Mutating an antibody Fv against a cysteine-rich CPCC domain

The target is the cysteine-rich CPCC domain-containing protein of Tenericutes bacterium ADurb.BinA124, or possibly one domain of it: MEEQRIKDGMKECMVCHNFTLPKKSKFEICEICKWQNDEVAHDNPDEPSGGPNEMSLNEARKAWREGRPIK

The starting antibody Fv pairs the variable domains of a heavy chain (HC) and a light chain (LC): VH: QVKLVESGGGVVQPGRSLRLSCEASGFTDDFPLDHWVRQAPGKGLEWVAVIFYSGSLKYYADSVKGRFTISRDNSKNTVFMQMDSLRAEDTAVYYCHRTGGNPQSPVDYWGQGTLVTVSS VL: DIQMTQSPSTLSASVGDRVTITCRASQFIDGFLAWYQQKPGKAPKLLIYKASTLQSGVPSRFSGSGSETHFTLTISSLQPDDVATYYCQEYFLIESTFGQGTKVEIK

Modelled complex:
């Protein structure tokens, strides 16, 4: 299970891996890739969480890689 | 097409400051990223800083954090880099480099570079 | 922080030779790798992005391959116009990193 890393007071976005989220982020949106932070999605990366994102984490990673919008 | 022109380079003593400018002419339809990339004489390329088009996101290489500040004025289509506390190892040609906002973008524009020499 | 290691540092080959340059990332970067060509006194020029996608206007003798951490740039038949220094760059992280460069010469 991947853990969100912290660097310089910022938390890792699990889609693009940049440190863009407040360290106590629960549902903040990454300004780079637009993924909304969601611990349930991180715990079950192949399934949509039923939370703020329509995509699963791994679907969003694929969309980011391909230059498609994250939903 | 986009043309980038750097200015503001020169010779300064260690501990002094310089301000670089990168003026863009032309537009892309994307939300571009604007970077500074430097190259010390006879050496390789080193990424230095990036600013997003909105100006709200900025990132720096560890070697310049706390000393360099990137900024932009979109009304002048210009990106700046304030370089404070300059050191000899900052001596380089500084290029501005425009890329696209997503991994699939082919956007690639470079300026001609401006030389910064830091020597006592 | 991702480190990019290029090899060789210098490569000398004959016109028509197949040339391969390698780039290794210190951690996973997926396919977010670019290759640049730089001639003396000029700004770099993008050749390949996303590891294997050829930039418009770049000759088809250039190709890129690799994924995750190991990447190659290949020139299938070296031409005099290809004398230059080549750099890889990871852009997986926004704080991106260039390799050290590979100087390609004609012997």
């Amino acid at each position: 299970m991947e853990e969100q890393r912290i660097k310089d007071g910022m938390k890792e976005c699990m889609v693009c891996h940049n440190f863009t989220l407040p360290k106590k982020s629960k549902f903040e949106i990454c300004e780079i890739c637009k993924w909304q932070n969601d611990e349930v999605a991180h715990d079950n990366p192949d399934e949509p969480s039923g939370g703020p994102n329509e995509m699963s984490l791994n679907e969003a990673r694929k969309a980011w890689r391909e230059g498609r919008p994250i939903k | 097409q986009v043309k980038l022109v750097e200015s503001g380079g020169g010779v300064v003593q260690p501990g002094r400051s310089l301000r670089l400018s990168c003026e863009a002419s032309g537009f892309t339809d994307d939300f571009p990223l604007d970077h500074w990339v430097r190259q010390a004489p006879g050496k390789g390329l080193e990424w230095v800083a990036v600013i997003f088009y909105s100006g709200s996101l900025k990132y720096y290489a560890d070697s310049v954090k706390g000393r360099f500040t990137i900024s932009r004025d979109n009304s002048k289509n210009t990106v700046f880099m304030q370089m404070d506390s300059l050191r000899a190892e900052d001596t380089a040609v500084y290029y501005c480099h425009r890329t696209g906002g997503n991994p699939q973008s082919p956007v690639d524009y470079w300026g001609q570079g401006t030389l910064v020499t830091v020597s006592s | 922080d991702i480190q990019m290691t290029q090899s060789p540092s210098t490569l000398s080959a004959s016109v028509g030779d197949r040339v391969t340059i390698t780039c290794r990332a210190s951690q996973f970067i997926d396919g977010f790798l670019a290759w640049y060509q730089q001639k003396p006194g000029k700004a770099p020029k993008l050749l390949i992005y996303k590891a294997s996608t050829l930039q418009s206007g770049v000759p088809s003798r250039f190709s890129g391959s690799g994924s995750e951490t190991h990447f190659t740039l290949t020139i299938s038949s070296l031409q005099p116009d290809d004398v230059a220094t080549y750099y890889c760059q990871e852009y997986f992280l926004i704080e991106s990193t260039f390799g050290q460069g590979t100087k390609v010469e004609i012997k």

Residues are numbered sequentially along each chain, with no antibody numbering scheme. Binder residues carry HC or LC, and all others belong to the target. Every structure and outcome here is computed, and none is measured.

The site combines loops with a helical patch, Trp64 to Glu66. HC CDR3 and LC CDR1 face that patch, with the former also reaching Gly67. LC CDR3 lies against His17, Asn18 and Ile32, and HC CDR2 against Glu31 and Ile32. Lys7 forms salt bridges with LC Asp1 and LC Glu95, as Asp8 does with HC Lys65. Each variant is compared with the parent sequence, meaning the best design so far.

After LC p.Leu93Ile, the binder is predicted to bind more loosely. LC Leu93, in CDR3, packs against target His17, whereas the variant cannot be placed on the target reliably. Isoleucine is just as hydrophobic but branches closer to the backbone, so shape probably matters here.

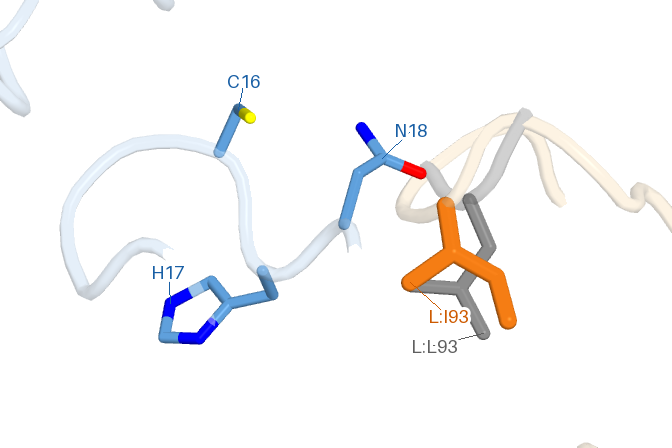
LC p.Leu93Ile beside Cys16, His17 and Asn18, with the old side chain gray, the new one orange and target residues blue. In every panel, a dashed line is a polar contact in that particular model; the text goes by what most predictions agree on, which may be fewer bonds.

For LC p.Lys50Glu, the prediction is reduced binding. LC Lys50, in CDR2, only grazes target Arg65. An acid near an arginine looks attractive on paper, yet no dependable binding arrangement emerges. So slight an original contact does not explain the loss.

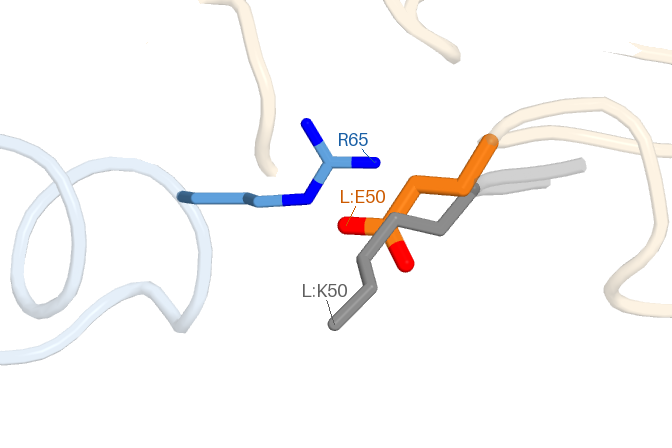
LC p.Lys50Glu with target Arg65.

Carrying LC p.Phe32Glu, the binder is expected to bind worse than the parent sequence. The ring of LC Phe32, in CDR1, rests on target Trp64 and Arg65, and without it the modelled complex is uncertain. Glutamate could in principle pair with the arginine, but it probably cannot replace a broad, flat surface suited to both neighbors.

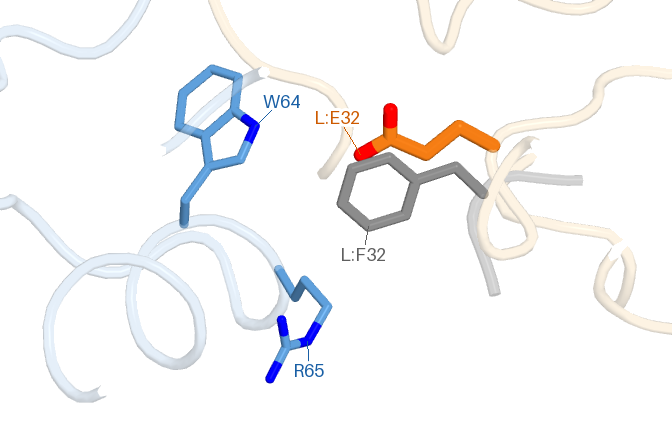
LC p.Phe32Glu with target Trp64 and Arg65.

After LC p.Ile94Gln, modelled binding weakens. LC Ile94, in CDR3, packs against target Asn18 and Ile32, and its backbone hydrogen-bonds to Asn18. The variant has no well-defined position on the target. Glutamine retains the same backbone groups, which suggests that the loss comes from the fit of the branched, nonpolar side chain.

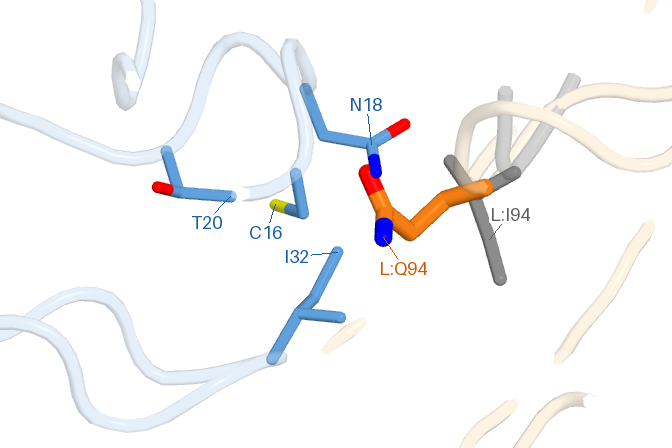
LC p.Ile94Gln, laid onto the parent's pose, with target Asn18, Thr20 and Ile32.

With LC p.Asp30Asn, the predicted effect is reduced binding. LC Asp30, in CDR1, lies against target Arg65 and forms a salt bridge with it, while the variant's placement is doubtful. Asparagine preserves the size and removes the charge, so a well-positioned carboxylate appears to be what counts.

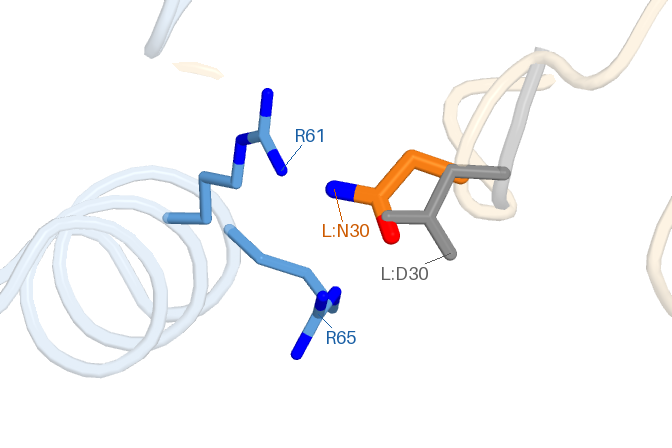
LC p.Asp30Asn, laid onto the parent's pose, with target Arg61 and Arg65.

Carrying HC p.Ser56Gly + LC p.Phe32Leu + LC p.Leu93Met + LC p.Ile94Ala, the binder is predicted to bind worse than its parent. HC Ser56 has no steady contact, but the LC mutations reshape the side chains that meet target Trp64 and Arg65, His17, and Asn18 and Ile32, respectively. No trustworthy complex results. Staying nonpolar is apparently not enough for this set, though no single mutation can be blamed.

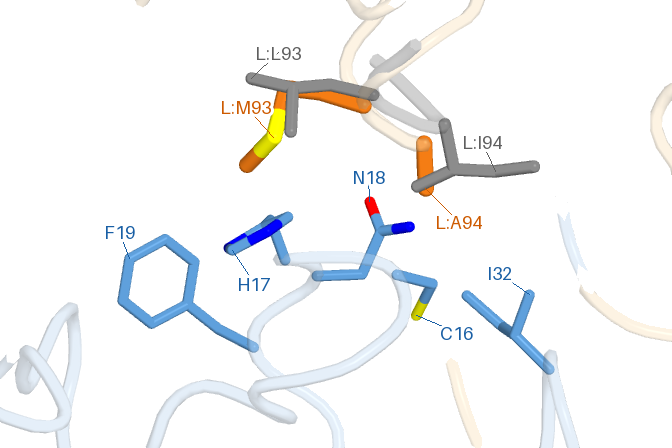
LC p.Leu93Met and LC p.Ile94Ala with target His17, Asn18, Phe19 and Ile32.

After HC p.Ser56Thr, the binder is predicted to bind about as before. Threonine keeps the hydroxyl and adds a methyl group, and this CDR2 position now just brushes target Glu31. Elsewhere, HC Lys65 no longer sits close to the like-charged target Lys7. Neither shift makes an evident difference, and the parent sequence stays.

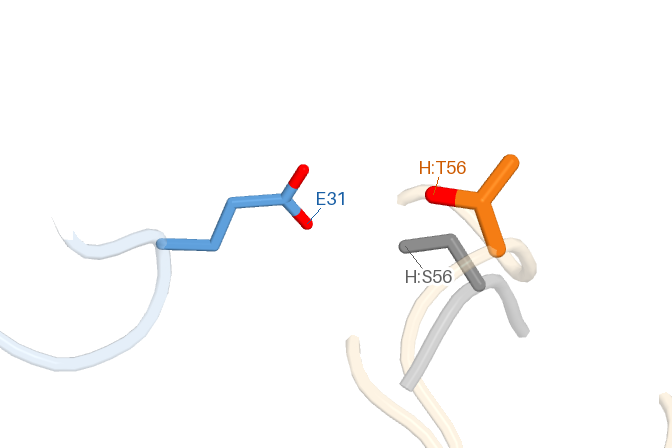
HC p.Ser56Thr with target Glu31.

For HC p.Gln104Ala, the prediction is greatly enhanced binding. HC Gln104, in CDR3, hydrogen-bonds to the backbone of target Arg65 and packs against Glu66 and Gly67, whereas alanine keeps only the Glu66 contact. HC Lys65 again parts from Lys7, but that brought no gain in the previous variant. The contacts therefore do not explain the result. Perhaps a small side chain lets the loop settle more easily against the end of the helix. This variant becomes the parent sequence.

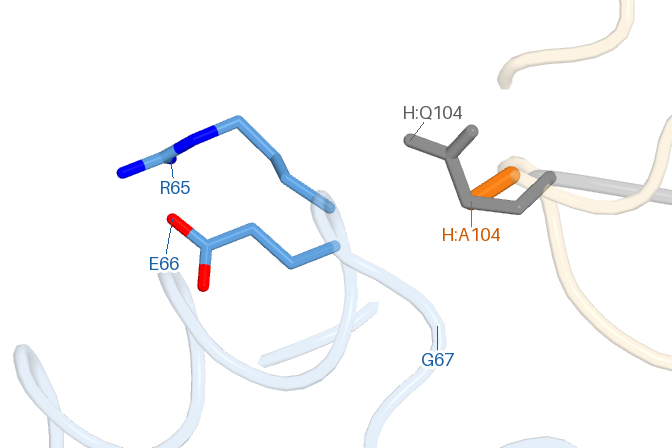
HC p.Gln104Ala with target Arg65, Glu66 and Gly67.

Carrying HC p.Phe31Ala + HC p.Ala104Leu + LC p.Asp30Glu + LC p.Phe92Leu, the binder is expected to bind far worse than the new parent. HC Phe31 has no steady contact. The other mutations restore bulk beside target Glu66, lengthen the acid that pairs with Arg65, and remove a ring from His17. Any of these could disturb the fit, and the complex is too uncertain to show which does.

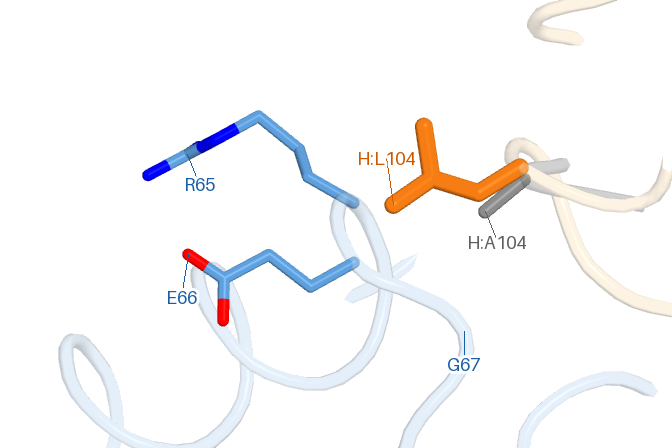
HC p.Ala104Leu, laid onto the parent's pose, with target Arg65, Glu66 and Gly67.

After HC p.Phe52Tyr, the binder is expected to bind more loosely. Both rings pack against target Ile32 from CDR2, so the contacts offer no explanation. The added hydroxyl may be a poor fit beside a nonpolar side chain.

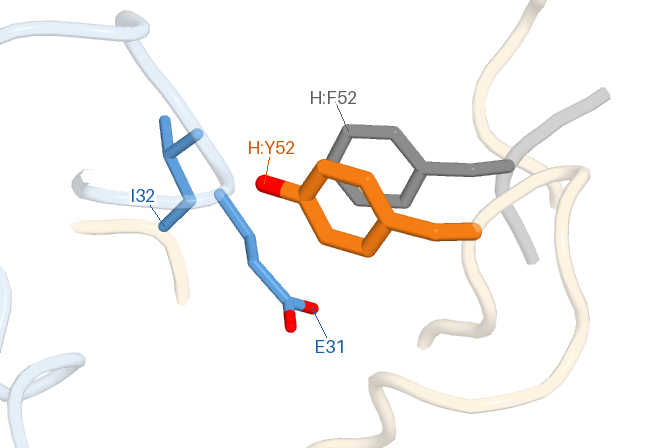
HC p.Phe52Tyr with target Glu31 and Ile32.

With HC p.Asn102His + HC p.Pro103Ser + HC p.Ala104Pro + LC p.Ile94Leu, predicted binding falls sharply. In the parent, the HC residues meet target Gly67, Trp64 and Glu66 in turn, while LC Ile94 meets Asn18 and Ile32. The variant finds no convincing position. Proline restricts the backbone, so moving it may reshape HC CDR3, although the LC mutation could also contribute.

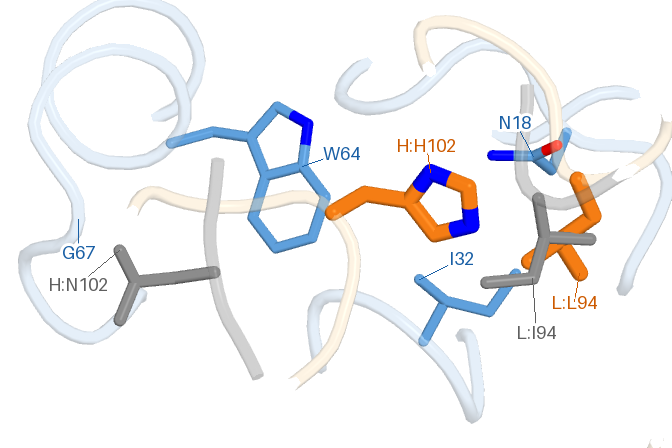
LC p.Ile94Leu and HC p.Asn102His with target Asn18, Ile32, Trp64 and Gly67.

Carrying HC p.Asn102Asp + LC p.Asp30Gly + LC p.Phe32Leu + LC p.Ile94Val, the binder is predicted to bind much worse than its parent. The set puts a charge at the position facing target Gly67, strips both the acid and the ring that meet Arg65, and shortens the side chain against Ile32. The model cannot settle on a complex. Losing the grip on Arg65 is a plausible cause, but it is not isolated here.

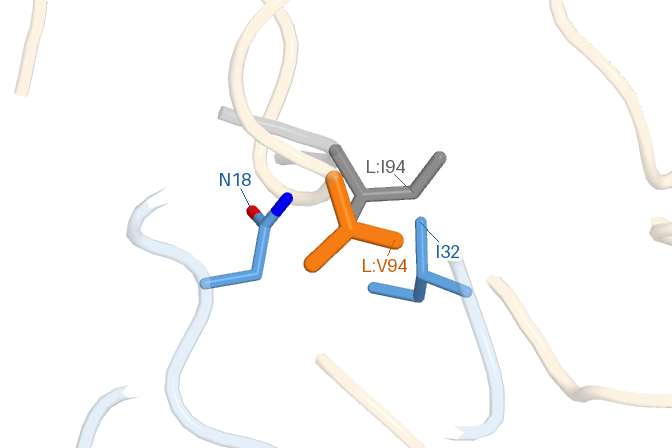
LC p.Ile94Val with target Asn18 and Ile32.

After LC p.Asp30Ile, the binder is expected to bind far more loosely, and its placement becomes unreliable. Isoleucine offers packing surface but cannot form the salt bridge with target Arg65. Together with the asparagine result, this suggests that neither a neutral polar group nor a hydrophobic one can stand in for the aspartate.

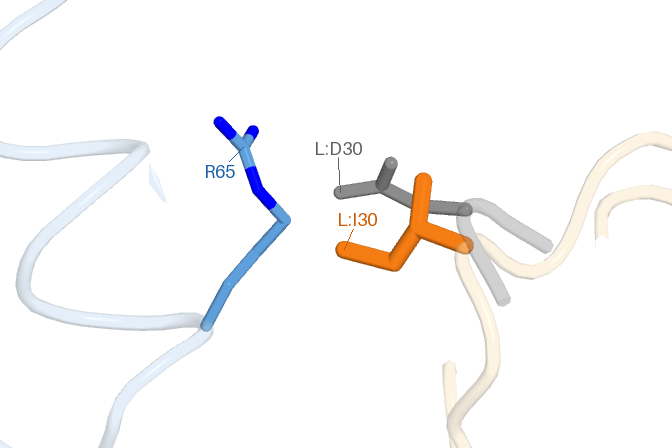
LC p.Asp30Ile with target Arg65.

For HC p.Gly101Trp + HC p.Asn102Ser + LC p.Gln27Glu + LC p.Leu93Glu, the prediction is greatly reduced binding. In the parent, HC Gly101 skims target Trp64, HC Asn102 rests on Gly67, LC Gln27 has no steady contact, and LC Leu93 packs against His17. The variant yields no credible arrangement. Tryptophan may crowd the interface, or glutamate may spoil the packing on His17, but their effects cannot be separated.

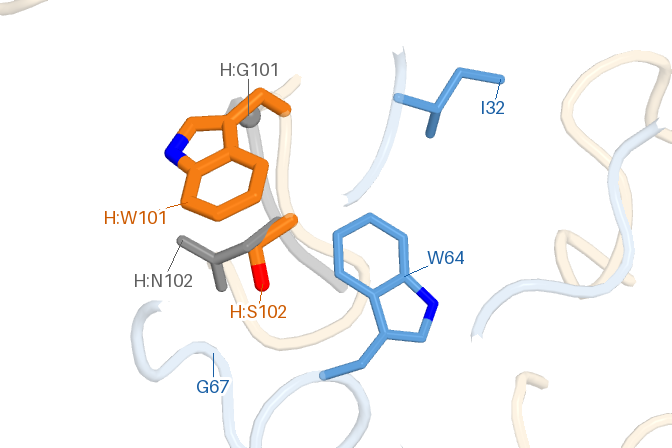
HC p.Asn102Ser and HC p.Gly101Trp with target Ile32, Trp64 and Gly67.

Carrying HC p.Leu57Tyr, the binder is predicted to bind much like the parent sequence. Leucine and tyrosine both pack against target Glu31. This CDR2 position seems to have room for a ring without profiting from it, so leucine stays.

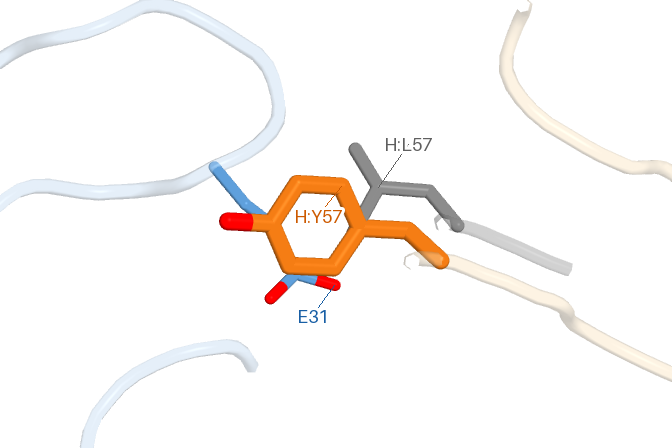
HC p.Leu57Tyr with target Glu31.

After HC p.Asn102Ile + HC p.Pro103Gly + LC p.Leu93Ser + LC p.Ser96Val, modelled binding is far weaker. LC Ser96 has no steady contact, but the other positions meet target Gly67, Trp64 and His17. Glycine and serine offer much less packing surface than the residues they replace, and glycine also loosens the backbone. That may be why no clear binding mode remains, though the individual effects are unknown.

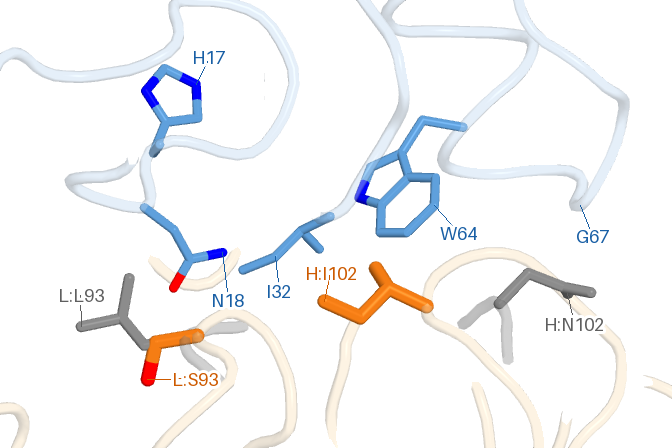
HC p.Asn102Ile and LC p.Leu93Ser, laid onto the parent's pose, with target His17, Asn18, Trp64 and Gly67.

With HC p.Pro32His + HC p.Phe52Leu + HC p.Gly101Val + HC p.Val107Phe, the predicted effect is enhanced binding. HC Val101 packs against target Ile32, where glycine only skimmed Trp64, and position 52 trades its Ile32 contact for one with Glu31. Nearby, HC Ser56 gains a hydrogen bond to Glu31, and HC Leu57 shifts from Glu31 to Thr20 and Ile32. HC positions 32 and 107 have no steady contact before or after. Better packing around Ile32 is a reasonable inference, but the credit belongs to the set, and all four mutations enter the parent sequence.

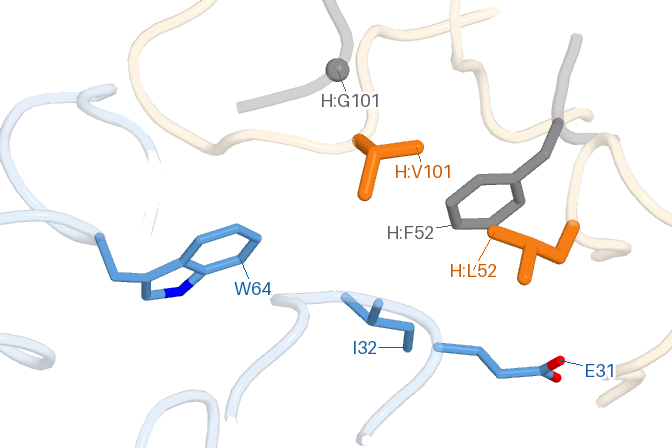
HC p.Gly101Val and HC p.Phe52Leu with target Glu31, Ile32 and Trp64.

Carrying HC p.His32Phe + HC p.Val101Gly + HC p.Pro103Gly + HC p.Ala104Leu, the binder is predicted to bind far worse than this parent. HC position 32 still has no steady contact. HC Gly101 gives up the packing on target Ile32, and HC Gly103 only grazes Trp64, Gly67 and Arg68, where proline sat firmly on Trp64. HC Leu104 packs against Gly67, where alanine touched the helix end only lightly, and HC Asn102 loses the hydrogen bond it makes to the Trp64 backbone in the parent. Taken together, the changes probably leave CDR3 more flexible and less well seated.

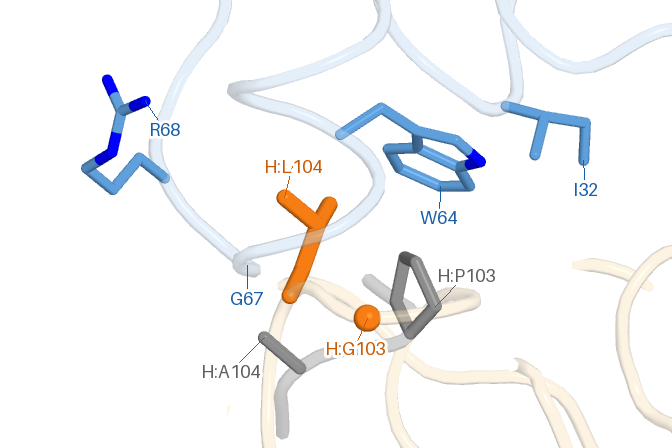
HC p.Ala104Leu and HC p.Pro103Gly, with the parent laid onto the new pose, beside target Trp64, Gly67 and Arg68.

The best design overall carries HC p.Pro32His + HC p.Phe52Leu + HC p.Gly101Val + HC p.Gln104Ala + HC p.Val107Phe, with the LC unchanged. It is predicted to bind far better than the starting Fv, although confidence in its modelled interface is only moderate.

Its sequence is: VH: QVKLVESGGGVVQPGRSLRLSCEASGFTDDFHLDHWVRQAPGKGLEWVAVILYSGSLKYYADSVKGRFTISRDNSKNTVFMQMDSLRAEDTAVYYCHRTGVNPASPFDYWGQGTLVTVSS VL: DIQMTQSPSTLSASVGDRVTITCRASQFIDGFLAWYQQKPGKAPKLLIYKASTLQSGVPSRFSGSGSETHFTLTISSLQPDDVATYYCQEYFLIESTFGQGTKVEIK

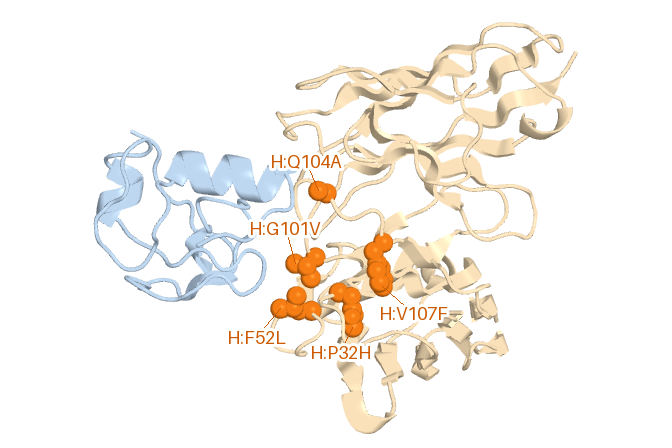
The whole final complex, with the target pale blue, the binder pale orange and side chains that differ from the start as orange spheres.

Against this target, the predictions favor an aspartate at LC 30 paired with Arg65 and an aromatic ring at LC 32 against Trp64 and Arg65. They favor leucine at LC 93 on His17, alongside LC Phe92, and isoleucine at LC 94 on Asn18 and Ile32. The salt bridges to Lys7 and Asp8 persist, as does a contact from HC Tyr59, now a hydrogen bond to the Phe19 backbone, but none of these is tested by mutation.

In the HC, the clearest predicted preference is for a small alanine at 104, by the end of the helix. The best design also keeps Asn102 and Pro103 against Trp64, and meets Glu31 and Ile32 with Leu52, Ser56, Leu57 and Val101. Support for positions 52 and 101 to 103 comes largely from combined mutations, while 56 tolerates threonine and 57 tolerates tyrosine in earlier parents.

The predictions argue against neutralizing LC Asp30, changing the shape or polarity of the LC packing residues, placing glutamate at LC 32 or LC 50 just because Arg65 is near, and using tyrosine at HC 52. More tentatively, they disfavor removing HC Pro103 or returning bulk to HC 104.